Q: What is the target, and where is its site?

A: It is a bacterial alpha/beta hydrolase, possibly a single domain. The site combines helical surface, strands and loops. Nothing here is measured: the structures and outcomes all come from computed predictions.

Q: The target's sequence is MNAEVILKKEKLQIENIPAVFYGEDSEKLYLFVHGKLSKKEEAENFANIAVNAGYQVLSFDLPEHGERKNHPYKCTVQNGVHDLTVIHEFIKNKFASISLYACSLGAYFSLVAYPRRLNFSILVS

The starting minibinder, 69 residues long, is MESYEQRVPKSKIEIEEDKENNTLILRLKDKGIEFVLDKKDFDDDMDFYRSGNELILRYGDDELRVIAE

Predicted complex (target, then binder):
Amino acid sequence: MNAEVILKKEKLQIENIPAVFYGEDSEKLYLFVHGKLSKKEEAENFANIAVNAGYQVLSFDLPEHGERKNHPYKCTVQNGVHDLTVIHEFIKNKFASISLYACSLGAYFSLVAYPRRLNFSILVS
Amino acid sequence: MESYEQRVPKSKIEIEEDKENNTLILRLKDKGIEFVLDKKDFDDDMDFYRSGNELILRYGDDELRVIAE
């Protein structure tokens, strides 16, 4: 029987970026980057699976999404890449392993960010 | 109008395409990094498609080319 797992959920702000952790503390993190017309809570179904596999999940709202809807901070590539840099700086020394799961718009921003900010070799080797 | 380009060695990239579900998954094999592109999330402002050894993503007037070489 797959009993309803109560997924630990902790909301936070990383600088001024609304974010949420799912799961208990772990040395393994999955960074989740949501898609267009969505928000940080899109990660919840993914997090149920990843947490059961021993990961902690971090998700955040992209510009103009979720708690940032109607904020003047526009959802541009530059702003998305900036936010990903802020998130990376926050997590890079806190976990032994960092994986990435990025959807659609989040995938676009993440793919732009990698060689300039995140370097393919600095996400956990 | 901005153009972005990512060149990735073939040995480090894996592209899995599921045409029945209109989904493309791009994985960086050594990094635990997965990009999931679902056509249902794309519209007039966003698209993706493959062309030869390239995966093209469009966002507004901008374009990103991911080149497997």

What does isoleucine in place of the binder's Glu34 do, together with valine in place of Glu63?

A: This design comes out ahead in the prediction and becomes the current lead. Position 34, in the binder's fourth strand, keeps its backbone hydrogen bonds to target Leu100 and Ala102 and still rests against Tyr101. Position 63 only grazes target Tyr108, as before. Both new residues favor strands, which may help.

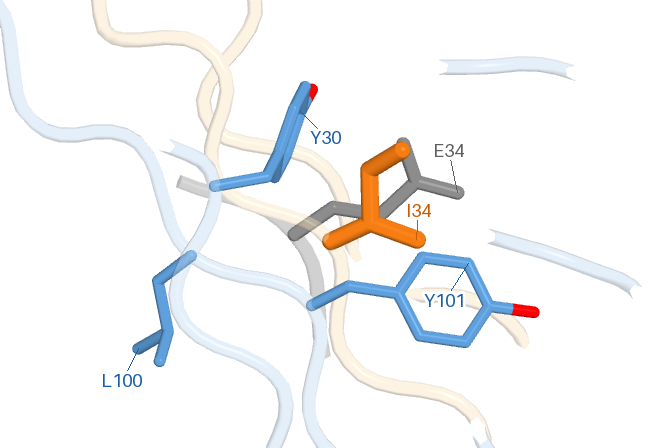
Isoleucine in place of Glu34 near target Leu100 and Tyr101, with the old side chain gray, the new orange and the target blue. Dashes in these pictures mark polar contacts in a single prediction; the description keeps to bonds found in a majority of the models.

Q: And lysine in place of Val8, with glutamate in place of Lys31?

A: That comes out behind. Position 31 trades contact with target Ser121, Ile122 and Leu123 for a backbone hydrogen bond to Arg117, while Lys8 hardly reaches the target. The pose shifts, and binder Gln6 loses hold of target Leu111.

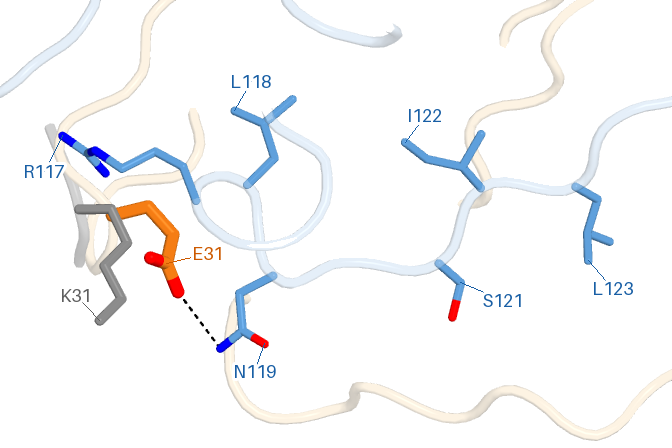
Glutamate in place of Lys31, with target Arg117, Ser121 and Ile122.

Q: What about phenylalanine in place of Lys31, leucine in place of Tyr59 and arginine in place of Asp62?

A: The prediction puts it far behind. Tyr59 hydrogen-bonds to the backbone of target Cys75 and lies against Val77, Leu105, Tyr108 and Phe109; leucine, shorter and without a hydroxyl, keeps only Tyr108. That is the likeliest cause, though positions 31 and 62 also lose contacts.

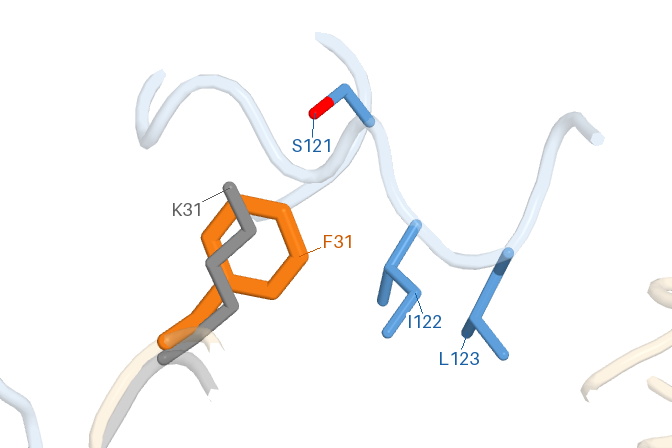
Phenylalanine in place of Lys31 beside target Ser121, Ile122 and Leu123.

Q: Tyrosine in place of Arg7 and proline in place of Gly32?

A: Far behind, with no reliable placement of the binder. Arg7 has no lasting target contact, but Gly32 pairs with the backbone of target Leu100. Proline lacks an amide hydrogen and could disrupt that pairing.

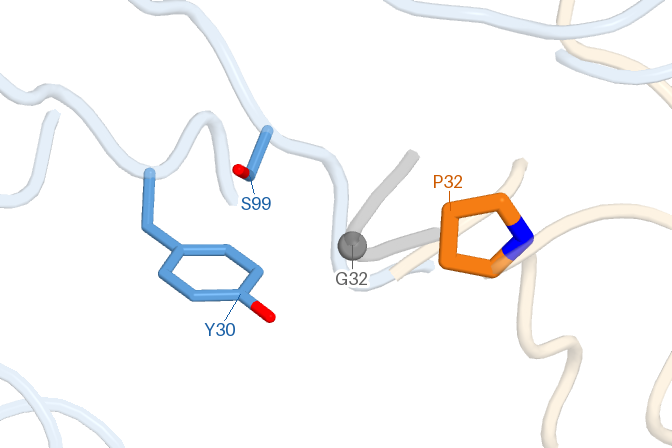
Proline in place of Gly32, overlaid on the earlier pose near target Tyr30 and Ser99.

Q: How about valine in place of Ile34, with alanine in place of both Leu64 and Val66?

A: It falls behind the current lead. Val34 retains its backbone bond to target Leu100 but loses Ala102 and Tyr101. In the last strand, Ala64 still meets target Tyr108 and Leu111, while Ala66 scarcely reaches Leu111. Trimming all three probably loosens the fit.

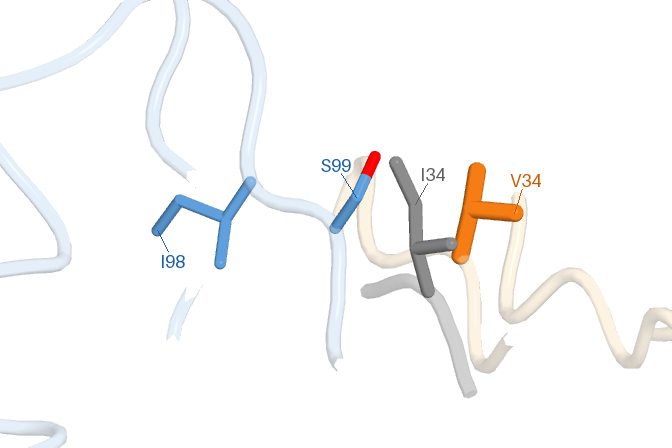
Valine in place of Ile34 near target Ile98 and Ser99, with the old binder overlaid on the new pose.

Q: What happens with leucine in place of Gln6?

A: It comes out ahead and is carried forward. This first-strand position gives up hydrogen bonds to the backbone of target Leu111 and Tyr114 and nestles among Leu111, Phe120 and Ile122. Burying a nonpolar side chain there apparently outweighs the lost bonds.

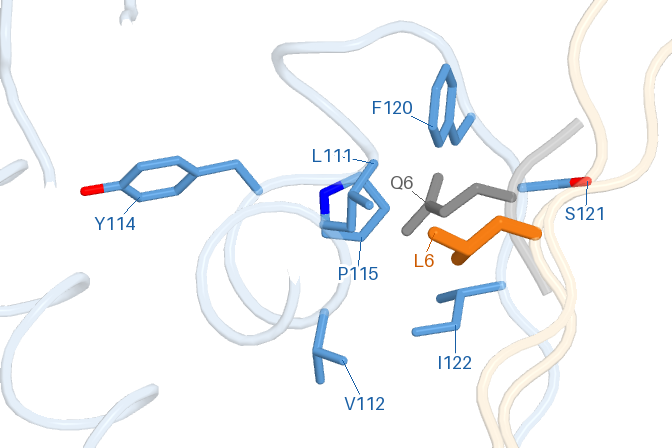
Leucine in place of Gln6 among target Leu111, Phe120 and Ile122.

Q: Glutamine in place of Asp38, tryptophan in place of Asp41 and leucine in place of Phe42?

A: These mutations leave the design behind. Gln38 gains a backbone hydrogen bond to target Ser104, but loop positions 41 and 42 both lose that serine, including Asp41's hydrogen bond. The salt bridge from binder Asp43 to target Lys36 also disappears.

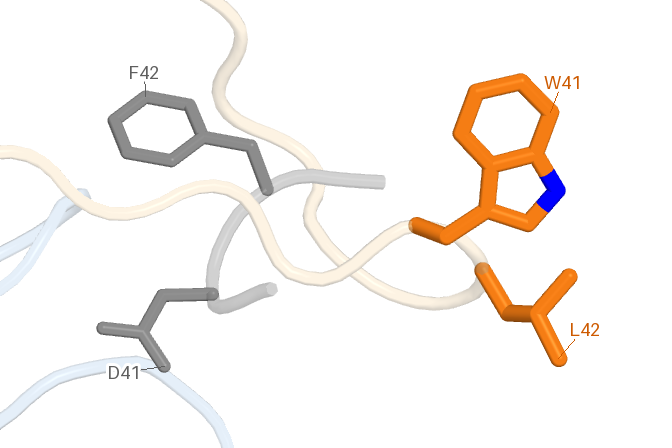
Tryptophan in place of Asp41 and leucine in place of Phe42, with the old binder overlaid on the new pose and no target residue near enough to draw.

Q: And alanine in place of both Phe35 and Leu57, with phenylalanine in place of Leu37?

A: The prediction places this ahead, making it the current lead. Position 35 surrenders broad hydrophobic contact, while position 37 goes from brushing target Ser104 and Ala107 to sitting against both and Leu111. In effect the ring moves along the strand, perhaps into room the alanines free. Ala57 still meets target Tyr108.

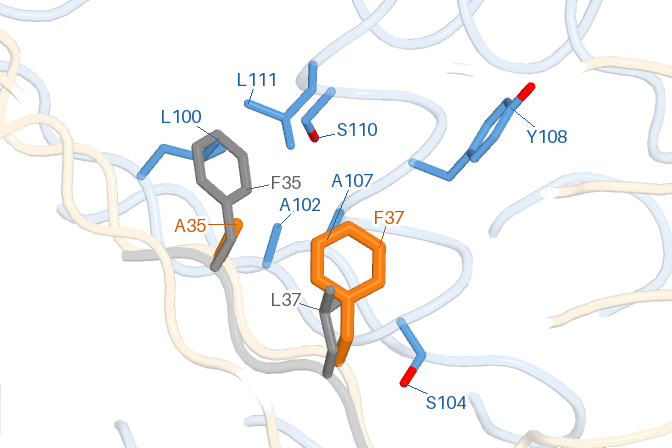
Alanine in place of Phe35 and phenylalanine in place of Leu37, near target Ser104, Ala107 and Leu111.

Q: Lysine in place of Tyr4, lysine in place of Arg58 and tyrosine in place of Asp62?

A: That lands far behind. Tyr4 covers target Val77 and Val112, a nonpolar patch that lysine abandons. Position 58 stays peripheral, and Tyr62's contact with target Val77 and new hydrogen bond to Gln78 evidently do not compensate.

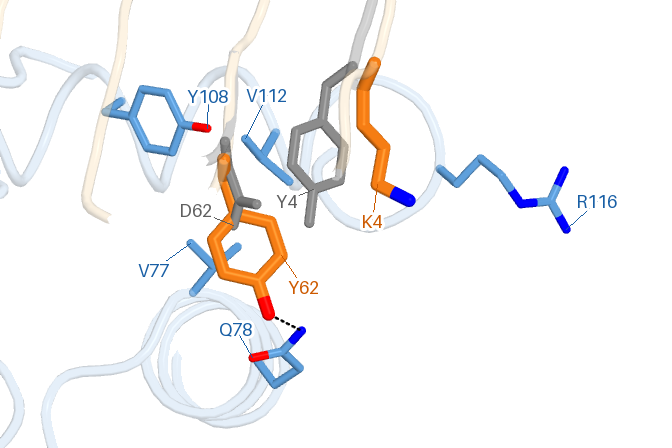
Lysine in place of Tyr4 and tyrosine in place of Asp62, with target Val77, Gln78 and Val112.

Q: What of glutamate in place of Leu6?

A: It comes out far behind, and the predicted pose becomes uncertain. In the current lead, Leu6 lies against target Leu111 and Tyr114, where burying a charge is probably costly.

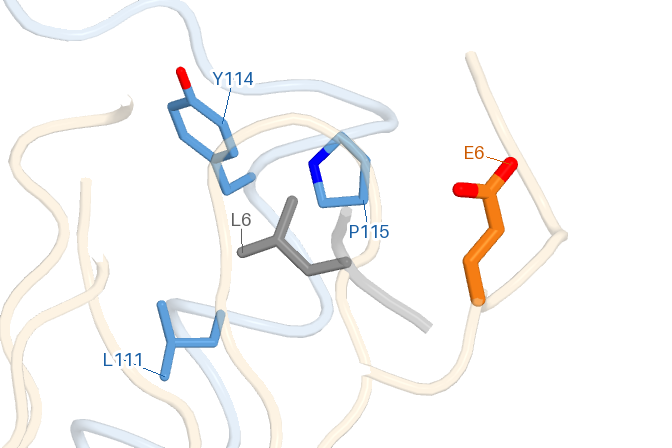
Glutamate in place of Leu6, overlaid on the earlier pose beside target Leu111, Tyr114 and Pro115.

Q: Serine in place of Lys31, histidine in place of Met46 and phenylalanine in place of Ala57?

A: The result is behind. Met46 spans target Ser104, Leu105 and Tyr108, whereas the more polar histidine merely skims Lys36. Position 31 exchanges target Tyr114 and Ser121 for Leu118, and Phe57 finds no new partner.

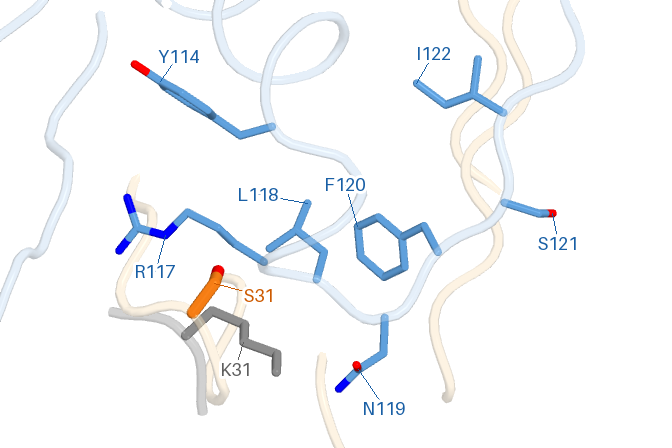
Serine in place of Lys31 near target Tyr114, Leu118 and Ser121.

Q: Aspartate in place of Leu6, valine in place of Gly32 and arginine in place of Tyr59?

A: This trails far behind, without a dependable pose. Charges replace two side chains that cover hydrophobic target surface, around Leu111 and Leu105 respectively, and the glycine paired with Leu100 changes too. Their separate effects are unknown.

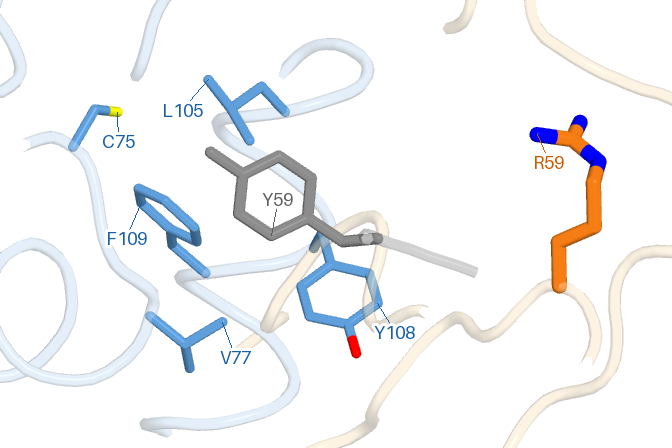
Arginine in place of Tyr59, overlaid on the earlier pose near target Cys75, Leu105 and Tyr108.

Q: How does isoleucine in place of Ala57 fare?

A: It comes out about level, so alanine stays. Either residue touches target Tyr108. Binder Phe42 gains contact with target Ser104, while Asp38 and Asp41 lose their hydrogen bonds to it.

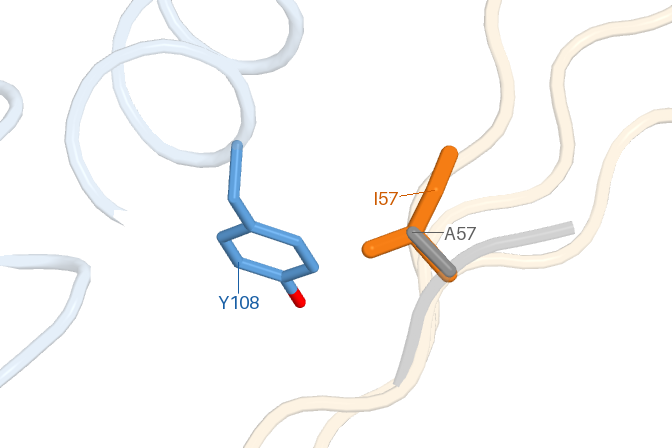
Isoleucine in place of Ala57 beside target Tyr108.

Q: Valine in place of Gly32, with phenylalanine in place of Ala57?

A: The pair comes out behind. Val32 keeps the backbone bond to target Leu100 and adds Ser99, and Phe57 still meets Tyr108. Binder Leu26 loses target Leu111, but the contacts offer no clear explanation.

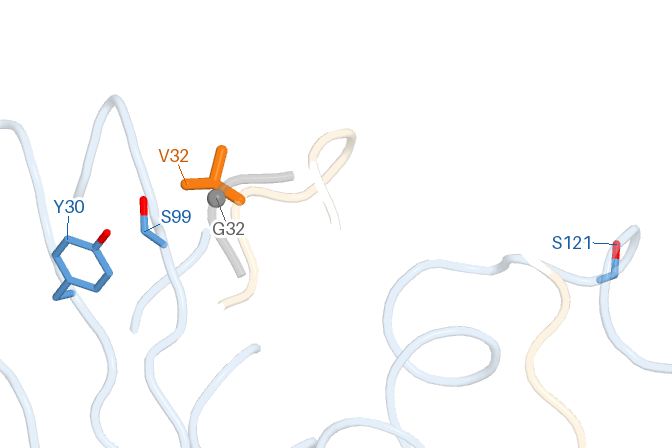
Valine in place of Gly32 near target Tyr30, Ser99 and Ser121.

Q: Methionine in place of both Leu6 and Ala35, and tyrosine in place of Met46?

A: The prediction leaves it behind. Both methionines touch more of the target, and Tyr46 adds a hydrogen bond to the backbone of target Ser104. However, binder Leu26 and Phe37 lose target Leu111, which both methionines contact, suggesting crowding.

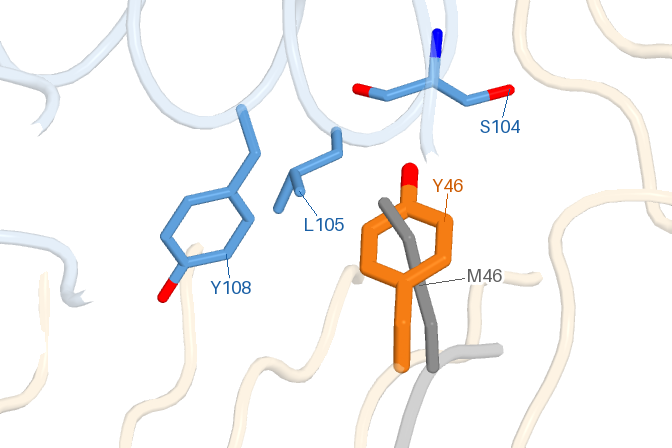
Tyrosine in place of Met46 with target Ser104, Leu105 and Tyr108.

Q: Arginine in place of Thr23, isoleucine in place of Leu26 and phenylalanine in place of Met46?

A: This moves ahead and takes over as the current lead. Phe46 keeps methionine's contacts with target Ser104, Leu105 and Tyr108 and extends to Lys36. Ile26 preserves contact with target Leu111, and position 23 stays off the interface. The ring plausibly contributes, though its effect is not isolated.

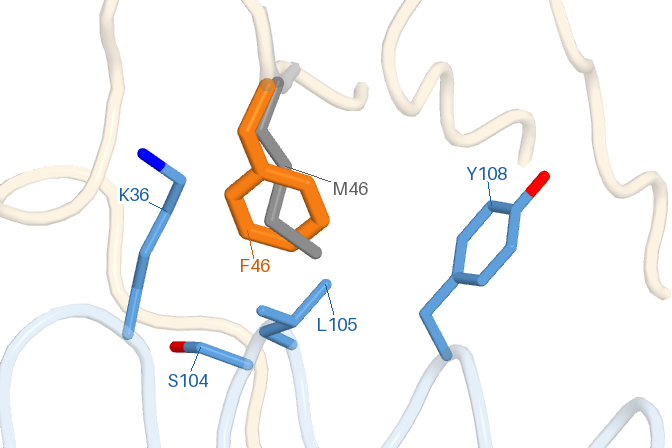
Phenylalanine in place of Met46 among target Lys36, Ser104, Leu105 and Tyr108.

Q: And glutamate in place of Ser3, with isoleucine in place of Glu5?

A: It comes out roughly even and is not kept. Neither original residue steadily engages the target; Glu3 only brushes target Arg116, and Ile5 stays clear.

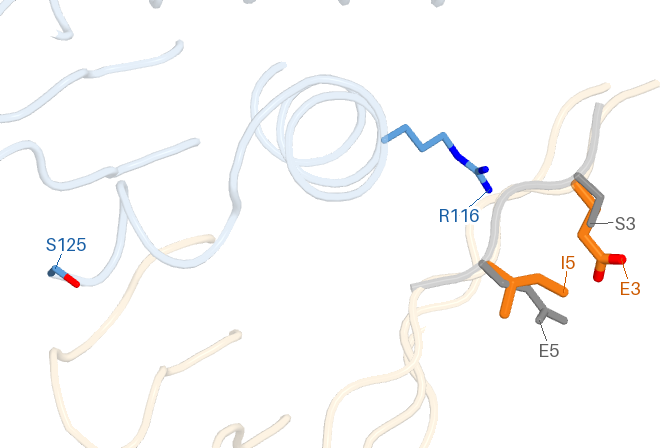
Glutamate in place of Ser3 and isoleucine in place of Glu5, with target Arg116 and Ser125.

Q: Which design is best overall?

A: The one that adds Arg23, Ile26 and Phe46 to the earlier gains. It comes out far ahead of the start, with a confidently predicted interface. Its sequence is MESYELRVPKSKIEIEEDKENNRLIIRLKDKGIIAVFDKKDFDDDFDFYRSGNELIARYGDDVLRVIAE

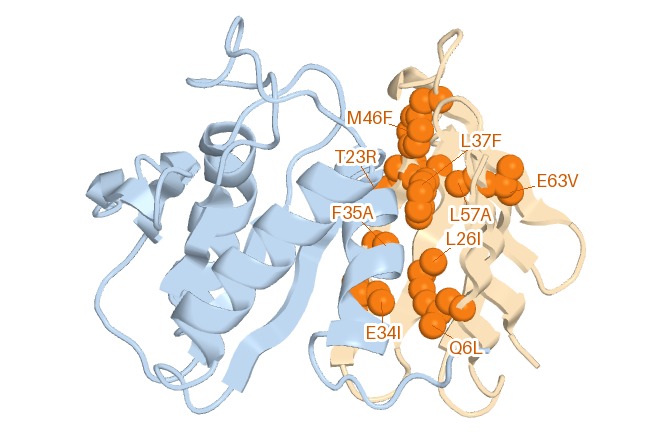
The final complex, with the target pale blue, the binder pale orange and side chains changed from the start as orange spheres.

Q: What does this target want from a binder?

A: The predictions favor a strand, around binder positions 34 to 38, whose backbone bonds to target Ala102 and Ser104, flanked by hydrophobic side chains. On the binder, they favor leucine at 6 and phenylalanine at 37 against target Leu111, with a small residue at 35. Tyrosines at 4 and 59 cover target Val77, while Phe46 and Leu64 meet Tyr108. Binder Asp41 and Asp43 supply polar links to target Ser104 and Lys36.

They disfavor negative charge at binder position 6 and, less certainly because those mutations come in groups, replacing Tyr4, Tyr59, Lys31 or Gly32, or adding bulk around target Leu111.